Mutating a nanobody against a Chloroflexota DUF4242 protein

The starting design is a nanobody that sits against a largely helical face of a DUF4242 domain-containing protein from a Chloroflexota bacterium, holding on mainly through CDR2 and CDR3. Every structure and effect described here comes from computational prediction, with nothing measured.

Target: MNYYLAEMKLRVDAGSDLSWIRQVLDAACRRVDGASPGLKILSAVHIPDDGRLSCIVTAAGREDVQRLFDIALLPSARVLEVVDV

Starting nanobody: DVQLVESGGGLVHPGGSLRLSCAASGRTSSIQAMGWFRQAPGKDREFVAAIIVSIDFTYYADSVQGRFTISRDNDKNSVYLQMNSLKPEDTAVYYCAADVSRGFFSPSGDYDYWGRGTQVTVSS

Numbering is sequential along each chain and follows no antibody scheme. In CDR2, Ile55 and Phe57 lie along the target helix bearing Gln23 and Arg31, while Tyr59 hydrogen bonds to target Asp17. The target's Trp20 is surrounded by binder Tyr59, Phe104, Ser106 and Pro107, and its Leu73 by binder Gln32, Ile52 and Phe105.

The first design combines F104K and S106Y in CDR3. Phe104 rests against target Leu10, Trp20, Leu74 and Pro75, and Ser106 against Trp20. With both mutations in place, predicted binding stays about level, so the start remains the current lead. Lys104 finds no steady partner and Phe105 loses a backbone hydrogen bond to target Leu73. Possibly in compensation, Tyr106 covers target Val12 and Trp20, and binder Arg102 forms a salt bridge with target Asp70.

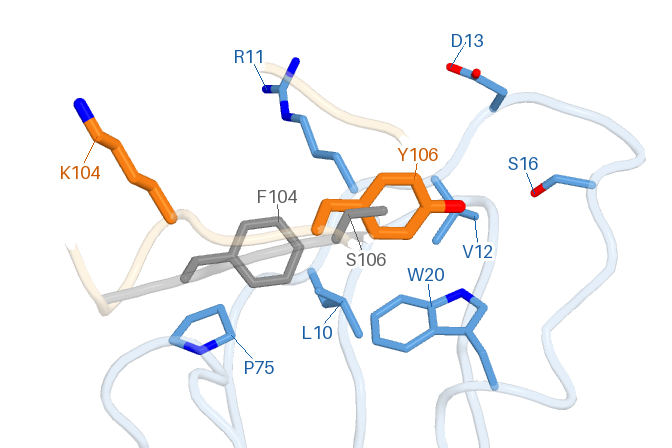
F104K and S106Y, with old side chains in gray, new ones in orange and target residues, including Leu10, Val12 and Trp20, in blue. The close-ups each come from a single predicted structure, whose polar contacts are dashed; the discussion ignores those that don't recur across predictions.

F57Y adds a hydroxyl to the CDR2 ring that lies on target Gln23, Val24 and Ala27. It sharply weakens predicted binding. The variant cannot be placed on the target with confidence, so it is only a guess that this snug spot cannot accommodate the polar group.

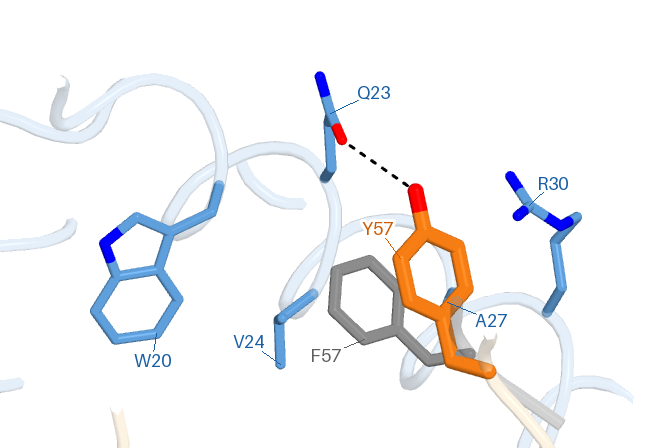
F57Y beside target Gln23, Val24 and Ala27.

I55Y with F57R changes that same ring and its neighbor Ile55, which nestles among target Ala28, Arg31 and Ile71. Introduced into the binder, the pair gives a computed affinity that is badly compromised. Again no reliable pose emerges. Added bulk and charge may both suit this patch poorly, though their effects cannot be separated.

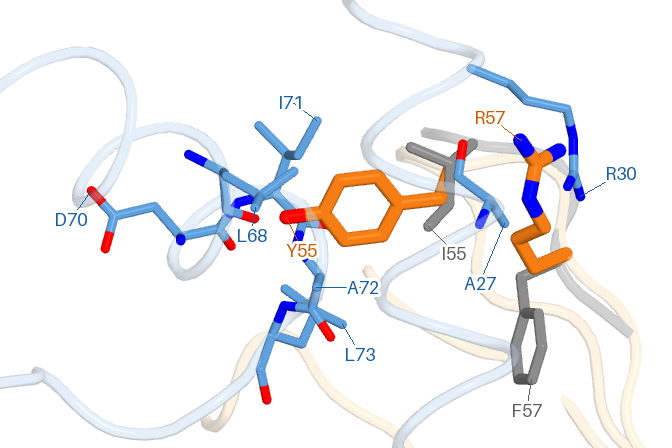
I55Y and F57R laid onto the earlier design's pose, near target Ala27, Arg30 and Ile71.

D99Y replaces a CDR3 aspartate that has no lasting contact with the target. With it in place, modelled binding rises, and this design becomes the current lead. Tyr99 only grazes target Leu73, which hardly explains the gain; an effect on the shape of CDR3 is possible.

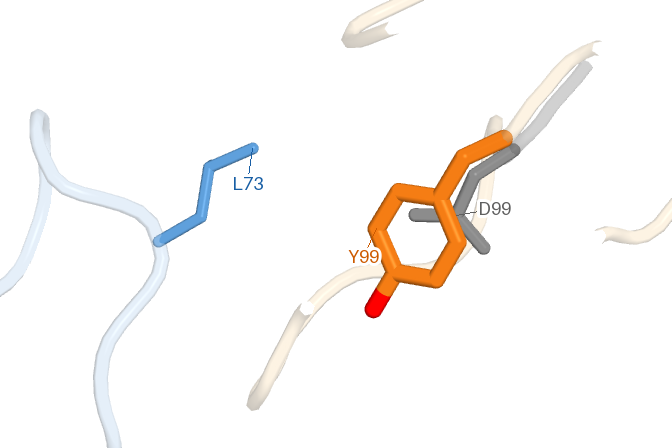
D99Y next to target Leu73.

F105H and P107F alter Phe105, which meets target Leu73 through packing and a backbone hydrogen bond, and Pro107, which leans on target Trp20. The pair weakens predicted binding. Phe107 still reaches Trp20, but His105 moves to target Pro75. Binder Tyr59 also lets go of Asp17, and Phe104 of Leu10 and Trp20, suggesting that the loop sits differently.

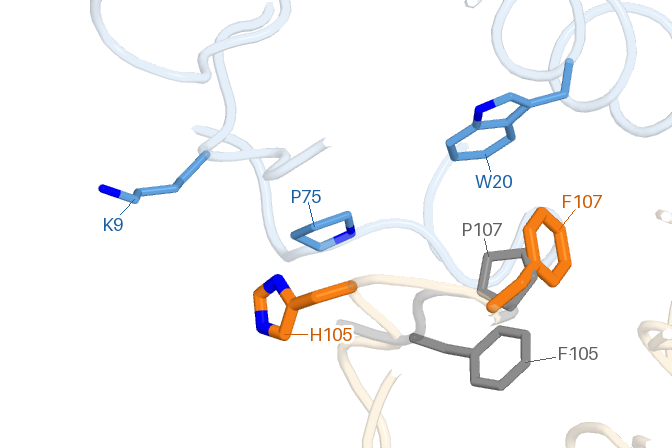
F105H and P107F near target Trp20 and Pro75, with the old binder laid onto the new pose.

V100T and F104Q make two CDR3 positions polar: Val100, which has no steady target contact, and Phe104, on the hydrophobic patch around target Leu10. Together they give an improved predicted affinity, and both join D99Y in the current lead. Gln104 keeps the Leu10 contact and hydrogen bonds to the backbone of target Arg11, while Thr100 stays off the target. Binder Asp56 gains a salt bridge to target Arg31, and Phe105 loses its backbone bond. An amide satisfying exposed backbone is a plausible reason, but neither mutation is tested alone.

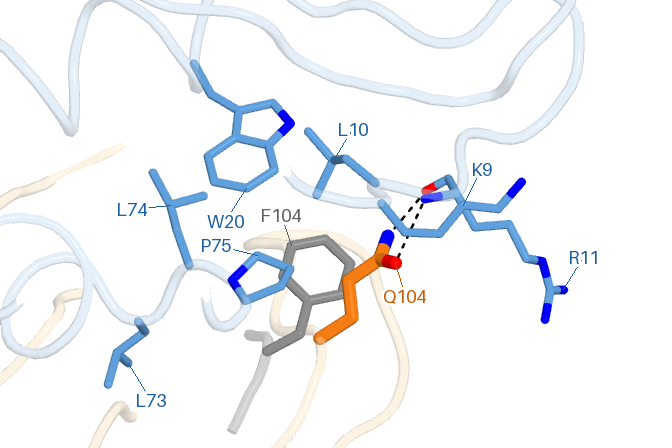
F104Q among target Leu10, Arg11, Trp20 and Pro75.

Y99L swaps the tyrosine grazing target Leu73 for a smaller hydrophobic residue. With it in place, computed binding is about level, and Tyr99 stays. Leu99 makes no steady contact. Binder Ser54 loses a hydrogen bond and Asp56 its salt bridge, while Ile55 picks up target Ala27 and Phe105 target Trp20. An aromatic ring at 99 appears dispensable.

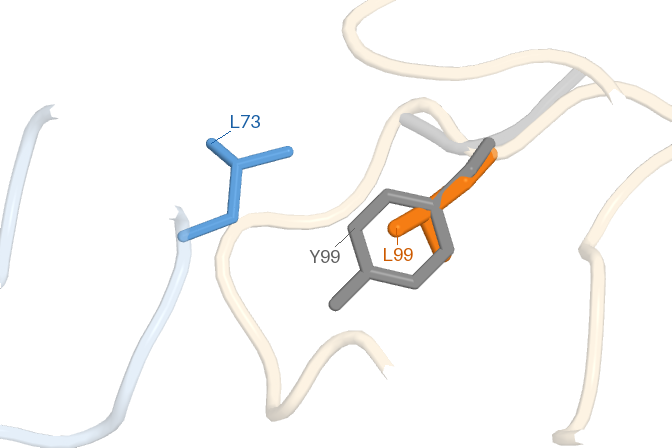
Y99L next to target Leu73.

Y59Q and F105V remove two rings: Tyr59, which bonds to target Asp17 and touches Trp20 and Gln23, and Phe105, on target Leu73. This greatly weakens predicted binding. Gln59 retains only Trp20, Val105 still meets Leu73, and the binder's Asp56 salt bridge disappears. Losing the bond to Asp17 may contribute, but so may the smaller side chain at 105.

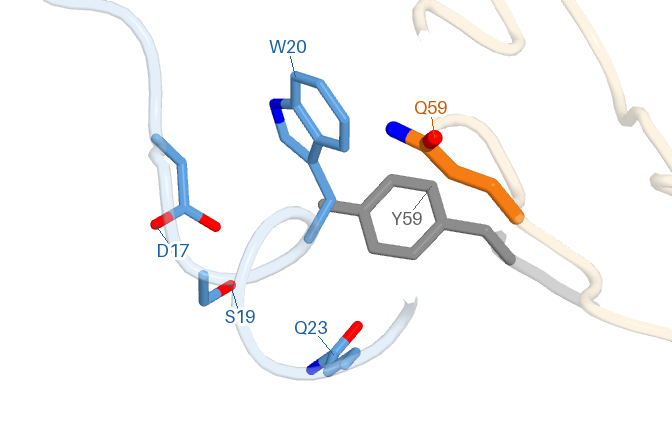
Y59Q facing target Asp17, Trp20 and Gln23.

Y99N and Q104N put asparagine in place of the tyrosine near target Leu73 and the glutamine that engages target Leu10 and Arg11. The resulting affinity is predicted to be severely compromised. Asn99 has no steady partner, and Asn104 merely brushes target Lys9, Arg11 and Pro75. Being one methylene shorter, it probably cannot reach the backbone as glutamine does.

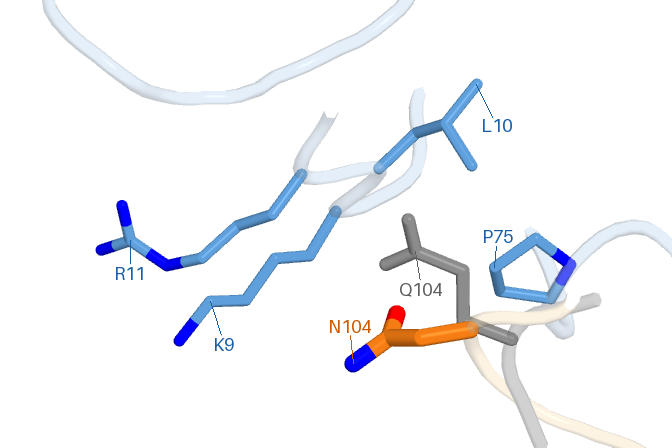
Q104N near target Lys9, Leu10, Arg11 and Pro75.

F105V now comes alone, trimming the ring that covers target Leu73. With valine there, modelled binding falls steeply. Val105 touches Leu73 and even restores the backbone bond, but binder Gln104 loses target Leu10 and Arg11, and Tyr59 its bond to target Asp17. Phenylalanine seems to help position the surrounding interface, and its loss could suffice to explain the earlier result with Y59Q.

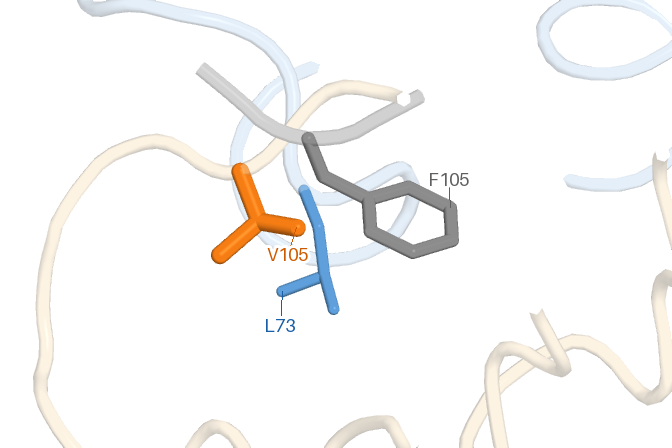
F105V against target Leu73.

Q32V in CDR1 and I52H in CDR2 change two other residues bordering target Leu73. They weaken predicted binding. Both still touch Leu73, and His52 adds a hydrogen bond to the backbone of target Ala72. However, binder Phe105 leaves Leu73, Phe57 leaves target Ala27 and the Asp56 salt bridge breaks. Extra packing by binder Ser54 and Ile55 apparently does not repay those losses.

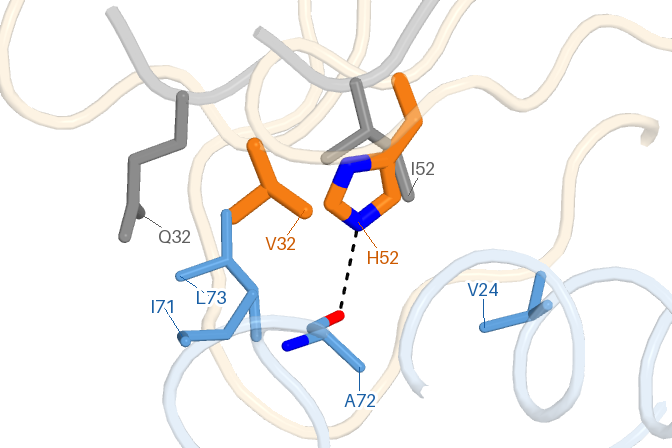
Q32V and I52H around target Ala72 and Leu73.

Y99K and Q104L replace the tyrosine beside target Leu73 and the glutamine bonded to target Arg11. Introduced together, they give a much poorer computed affinity. Lys99 has no steady contact, and binder Ser106 slips off target Trp20. Leu104 packs against target Leu10 and Pro75, but its side chain cannot hydrogen bond, which may be part of the cost.

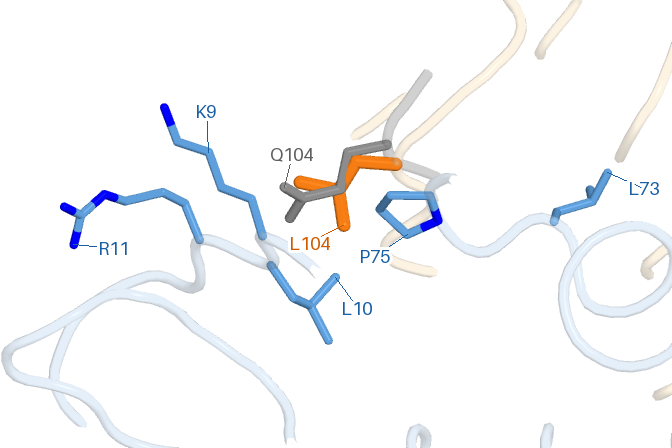
Q104L near target Leu10, Arg11 and Pro75.

S54T and Q104Y enlarge that same glutamine and CDR2's Ser54, which hydrogen bonds to target Arg31 and the backbone of Ile71. With these in place, predicted binding drops a long way. Thr54 keeps both bonds, and Tyr104 lies on target Leu10, Trp20 and Pro75, much like the original phenylalanine. Binder Phe105 regains its backbone bond, but the Arg11 bond and the Asp56 salt bridge vanish. Their loss may matter, as may threonine's extra methyl.

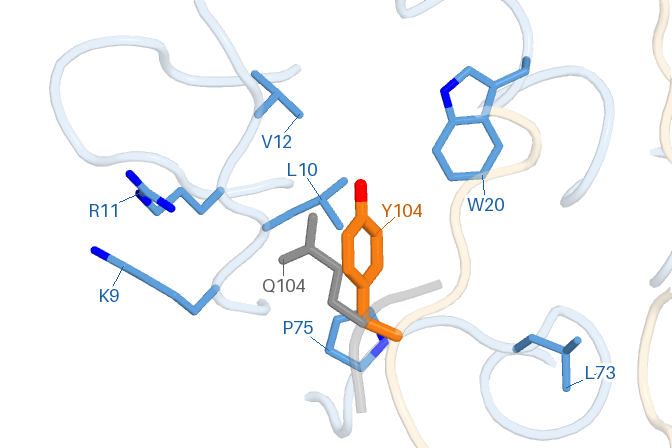
Q104Y among target Leu10, Arg11, Trp20 and Pro75.

S106I and P107F add bulk at two small CDR3 residues resting on target Trp20. They strongly weaken modelled binding. Phe107 contacts Trp20, as Phe105 now does, while Ile106 only skims target Leu73. Binder Tyr59 and Gln104 lose their hydrogen bonds, so crowding around the tryptophan probably displaces the polar contacts on either side.

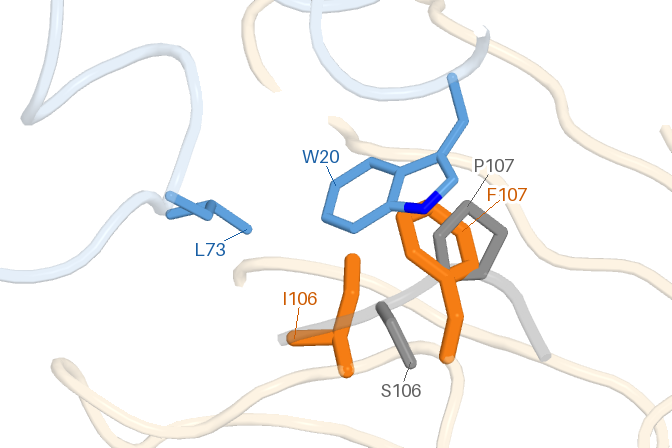
S106I and P107F near target Trp20 and Leu73.

S106P replaces the serine on target Trp20 with a small, rigid residue. It gives a predicted affinity that is roughly conserved, and is not carried forward. Neither Pro106 nor Pro107 holds Trp20, and binder Tyr59 loses its bond to target Asp17, while Phe105 recovers its backbone bond. The contacts do not readily explain why so little changes.

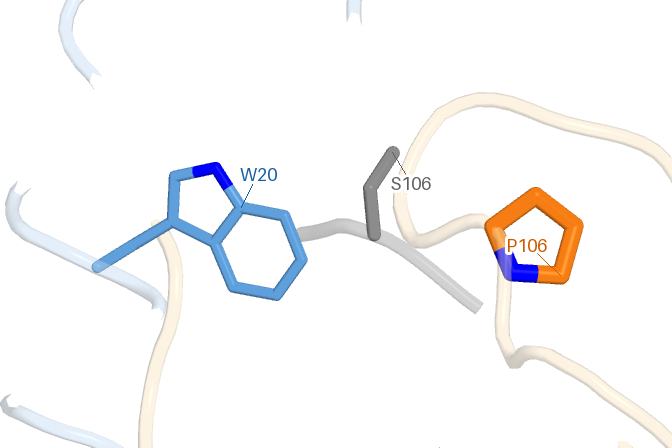
S106P beside target Trp20.

V53F and Y59R both fall in CDR2, where Val53 has no steady target contact and Tyr59 engages target Asp17, Trp20 and Gln23. With the two in place, computed binding rises, and both enter the current lead. Arg59 forms a salt bridge with Asp17, hydrogen bonds to target Ser19 and Gln23, and still lies against Trp20. Binder Ser54 also settles against target Ile71. Arginine's long stem and charged tip seem well matched to a tryptophan with polar neighbors, though Phe53, which stays off the target, could help indirectly.

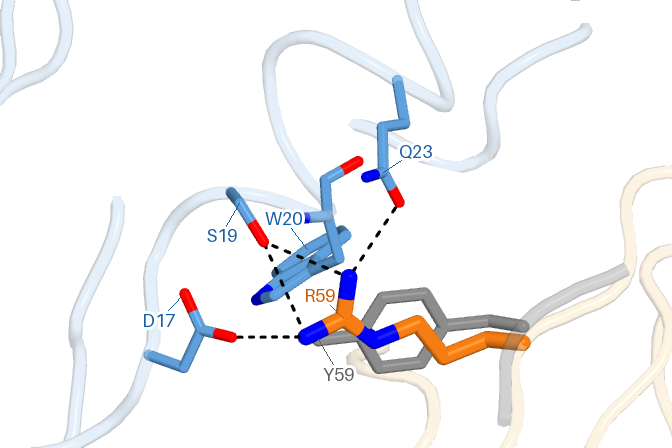
Y59R facing target Asp17, Ser19, Trp20 and Gln23.

S106T adds a methyl to the serine touching target Trp20. It has essentially no effect on predicted binding, and the current lead keeps serine. Thr106 makes the same contact, which suggests room for a modest addition but little to gain from it.

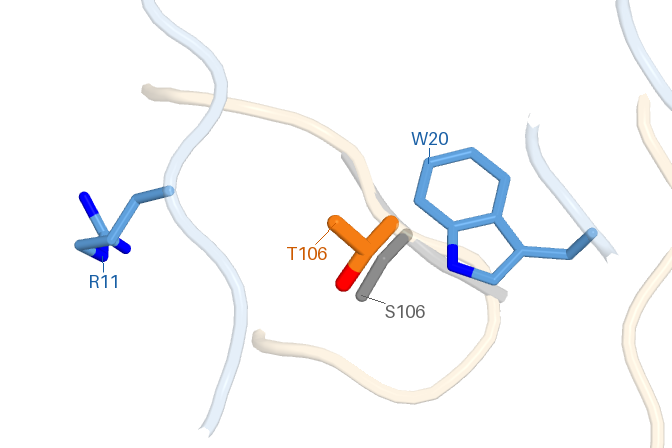
S106T near target Arg11 and Trp20.

I55L and F105M are hydrophobic swaps for Ile55, on target Ala28, Arg31 and Ile71, and Phe105, on target Leu73. Introduced into the binder, they give a reduced modelled affinity. Both keep their partners and Leu55 adds target Ala27, but the pose shifts. Binder Ser54 loses Ile71, Phe57 loses Ala27, and framework Asp62 bonds to the backbone of target Asp17, bringing like charges close. Shape appears to matter here as well as hydrophobicity.

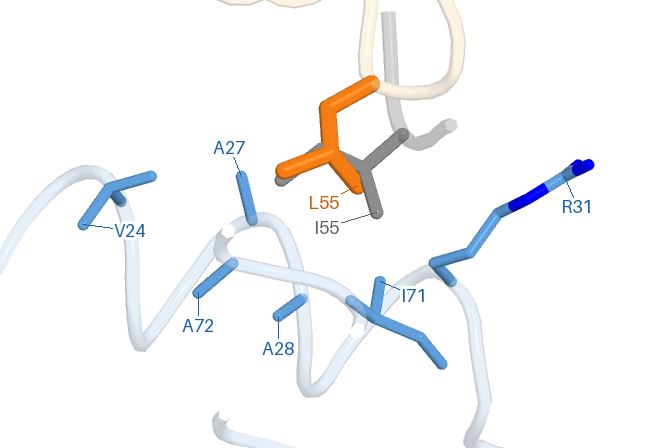
I55L among target Ala27, Ala28, Arg31 and Ile71.

D56E and P107T change Asp56, which has no steady target contact in the current lead, and the proline on target Trp20. With both in place, predicted binding falls sharply. Neither new residue holds the target. Binder Gln104 and Phe105 move onto Trp20, Ser54 and Ile55 lose target Ile71, and Asp62 nears the like charge of target Asp17. Losing proline's rigidity may let the binder settle differently, although D56E could share the blame.

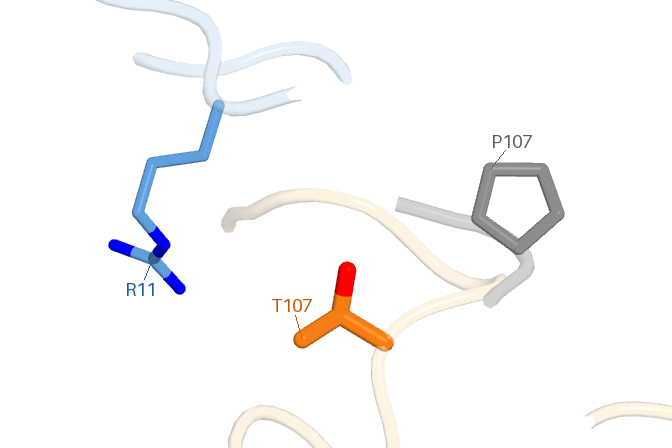
P107T near target Arg11, with the old binder laid onto the new pose.

The best design overall carries V53F, Y59R, D99Y, V100T and F104Q. It is predicted to bind far better than the start, with a confidently modelled interface.

Final nanobody: DVQLVESGGGLVHPGGSLRLSCAASGRTSSIQAMGWFRQAPGKDREFVAAIIFSIDFTRYADSVQGRFTISRDNDKNSVYLQMNSLKPEDTAVYYCAAYTSRGQFSPSGDYDYWGRGTQVTVSS

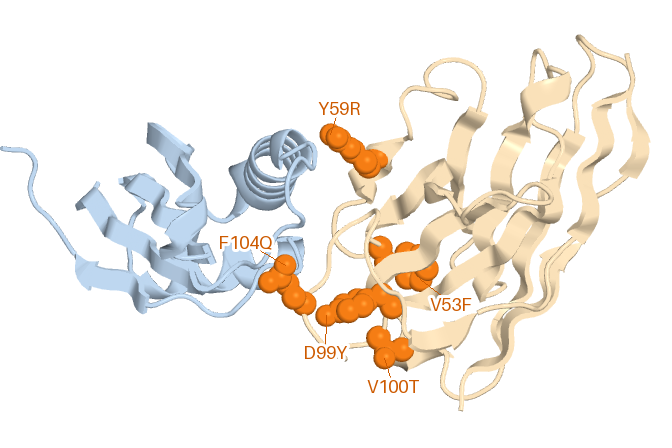
The final complex, with the target in pale blue, the binder in pale orange and the side chains that differ from the start as orange spheres.

For this target, the predictions favor a closely fitted hydrophobic center: binder Ile55 and Phe57 along the helix, Phe105 on target Leu73 with Gln32 and Ile52 alongside, and Pro107 on target Trp20. Around it they favor polar side chains of suitable reach, with Ser54 at the backbone of target Ile71, Arg59 at target Asp17, Ser19 and Gln23, and Gln104 at the backbone of target Arg11. Binder position 99 does well with tyrosine or leucine, and 106 accepts serine, threonine or proline.

The clearest things to avoid are tyrosine at 57 and valine at 105, each predicted to be very costly alone. Paired mutations also argue, less directly, against replacing Ile55 or Pro107 and against shortening Gln104 or making it hydrophobic. A new local contact seldom pays in these models if it pulls the binder's other residues off their partners.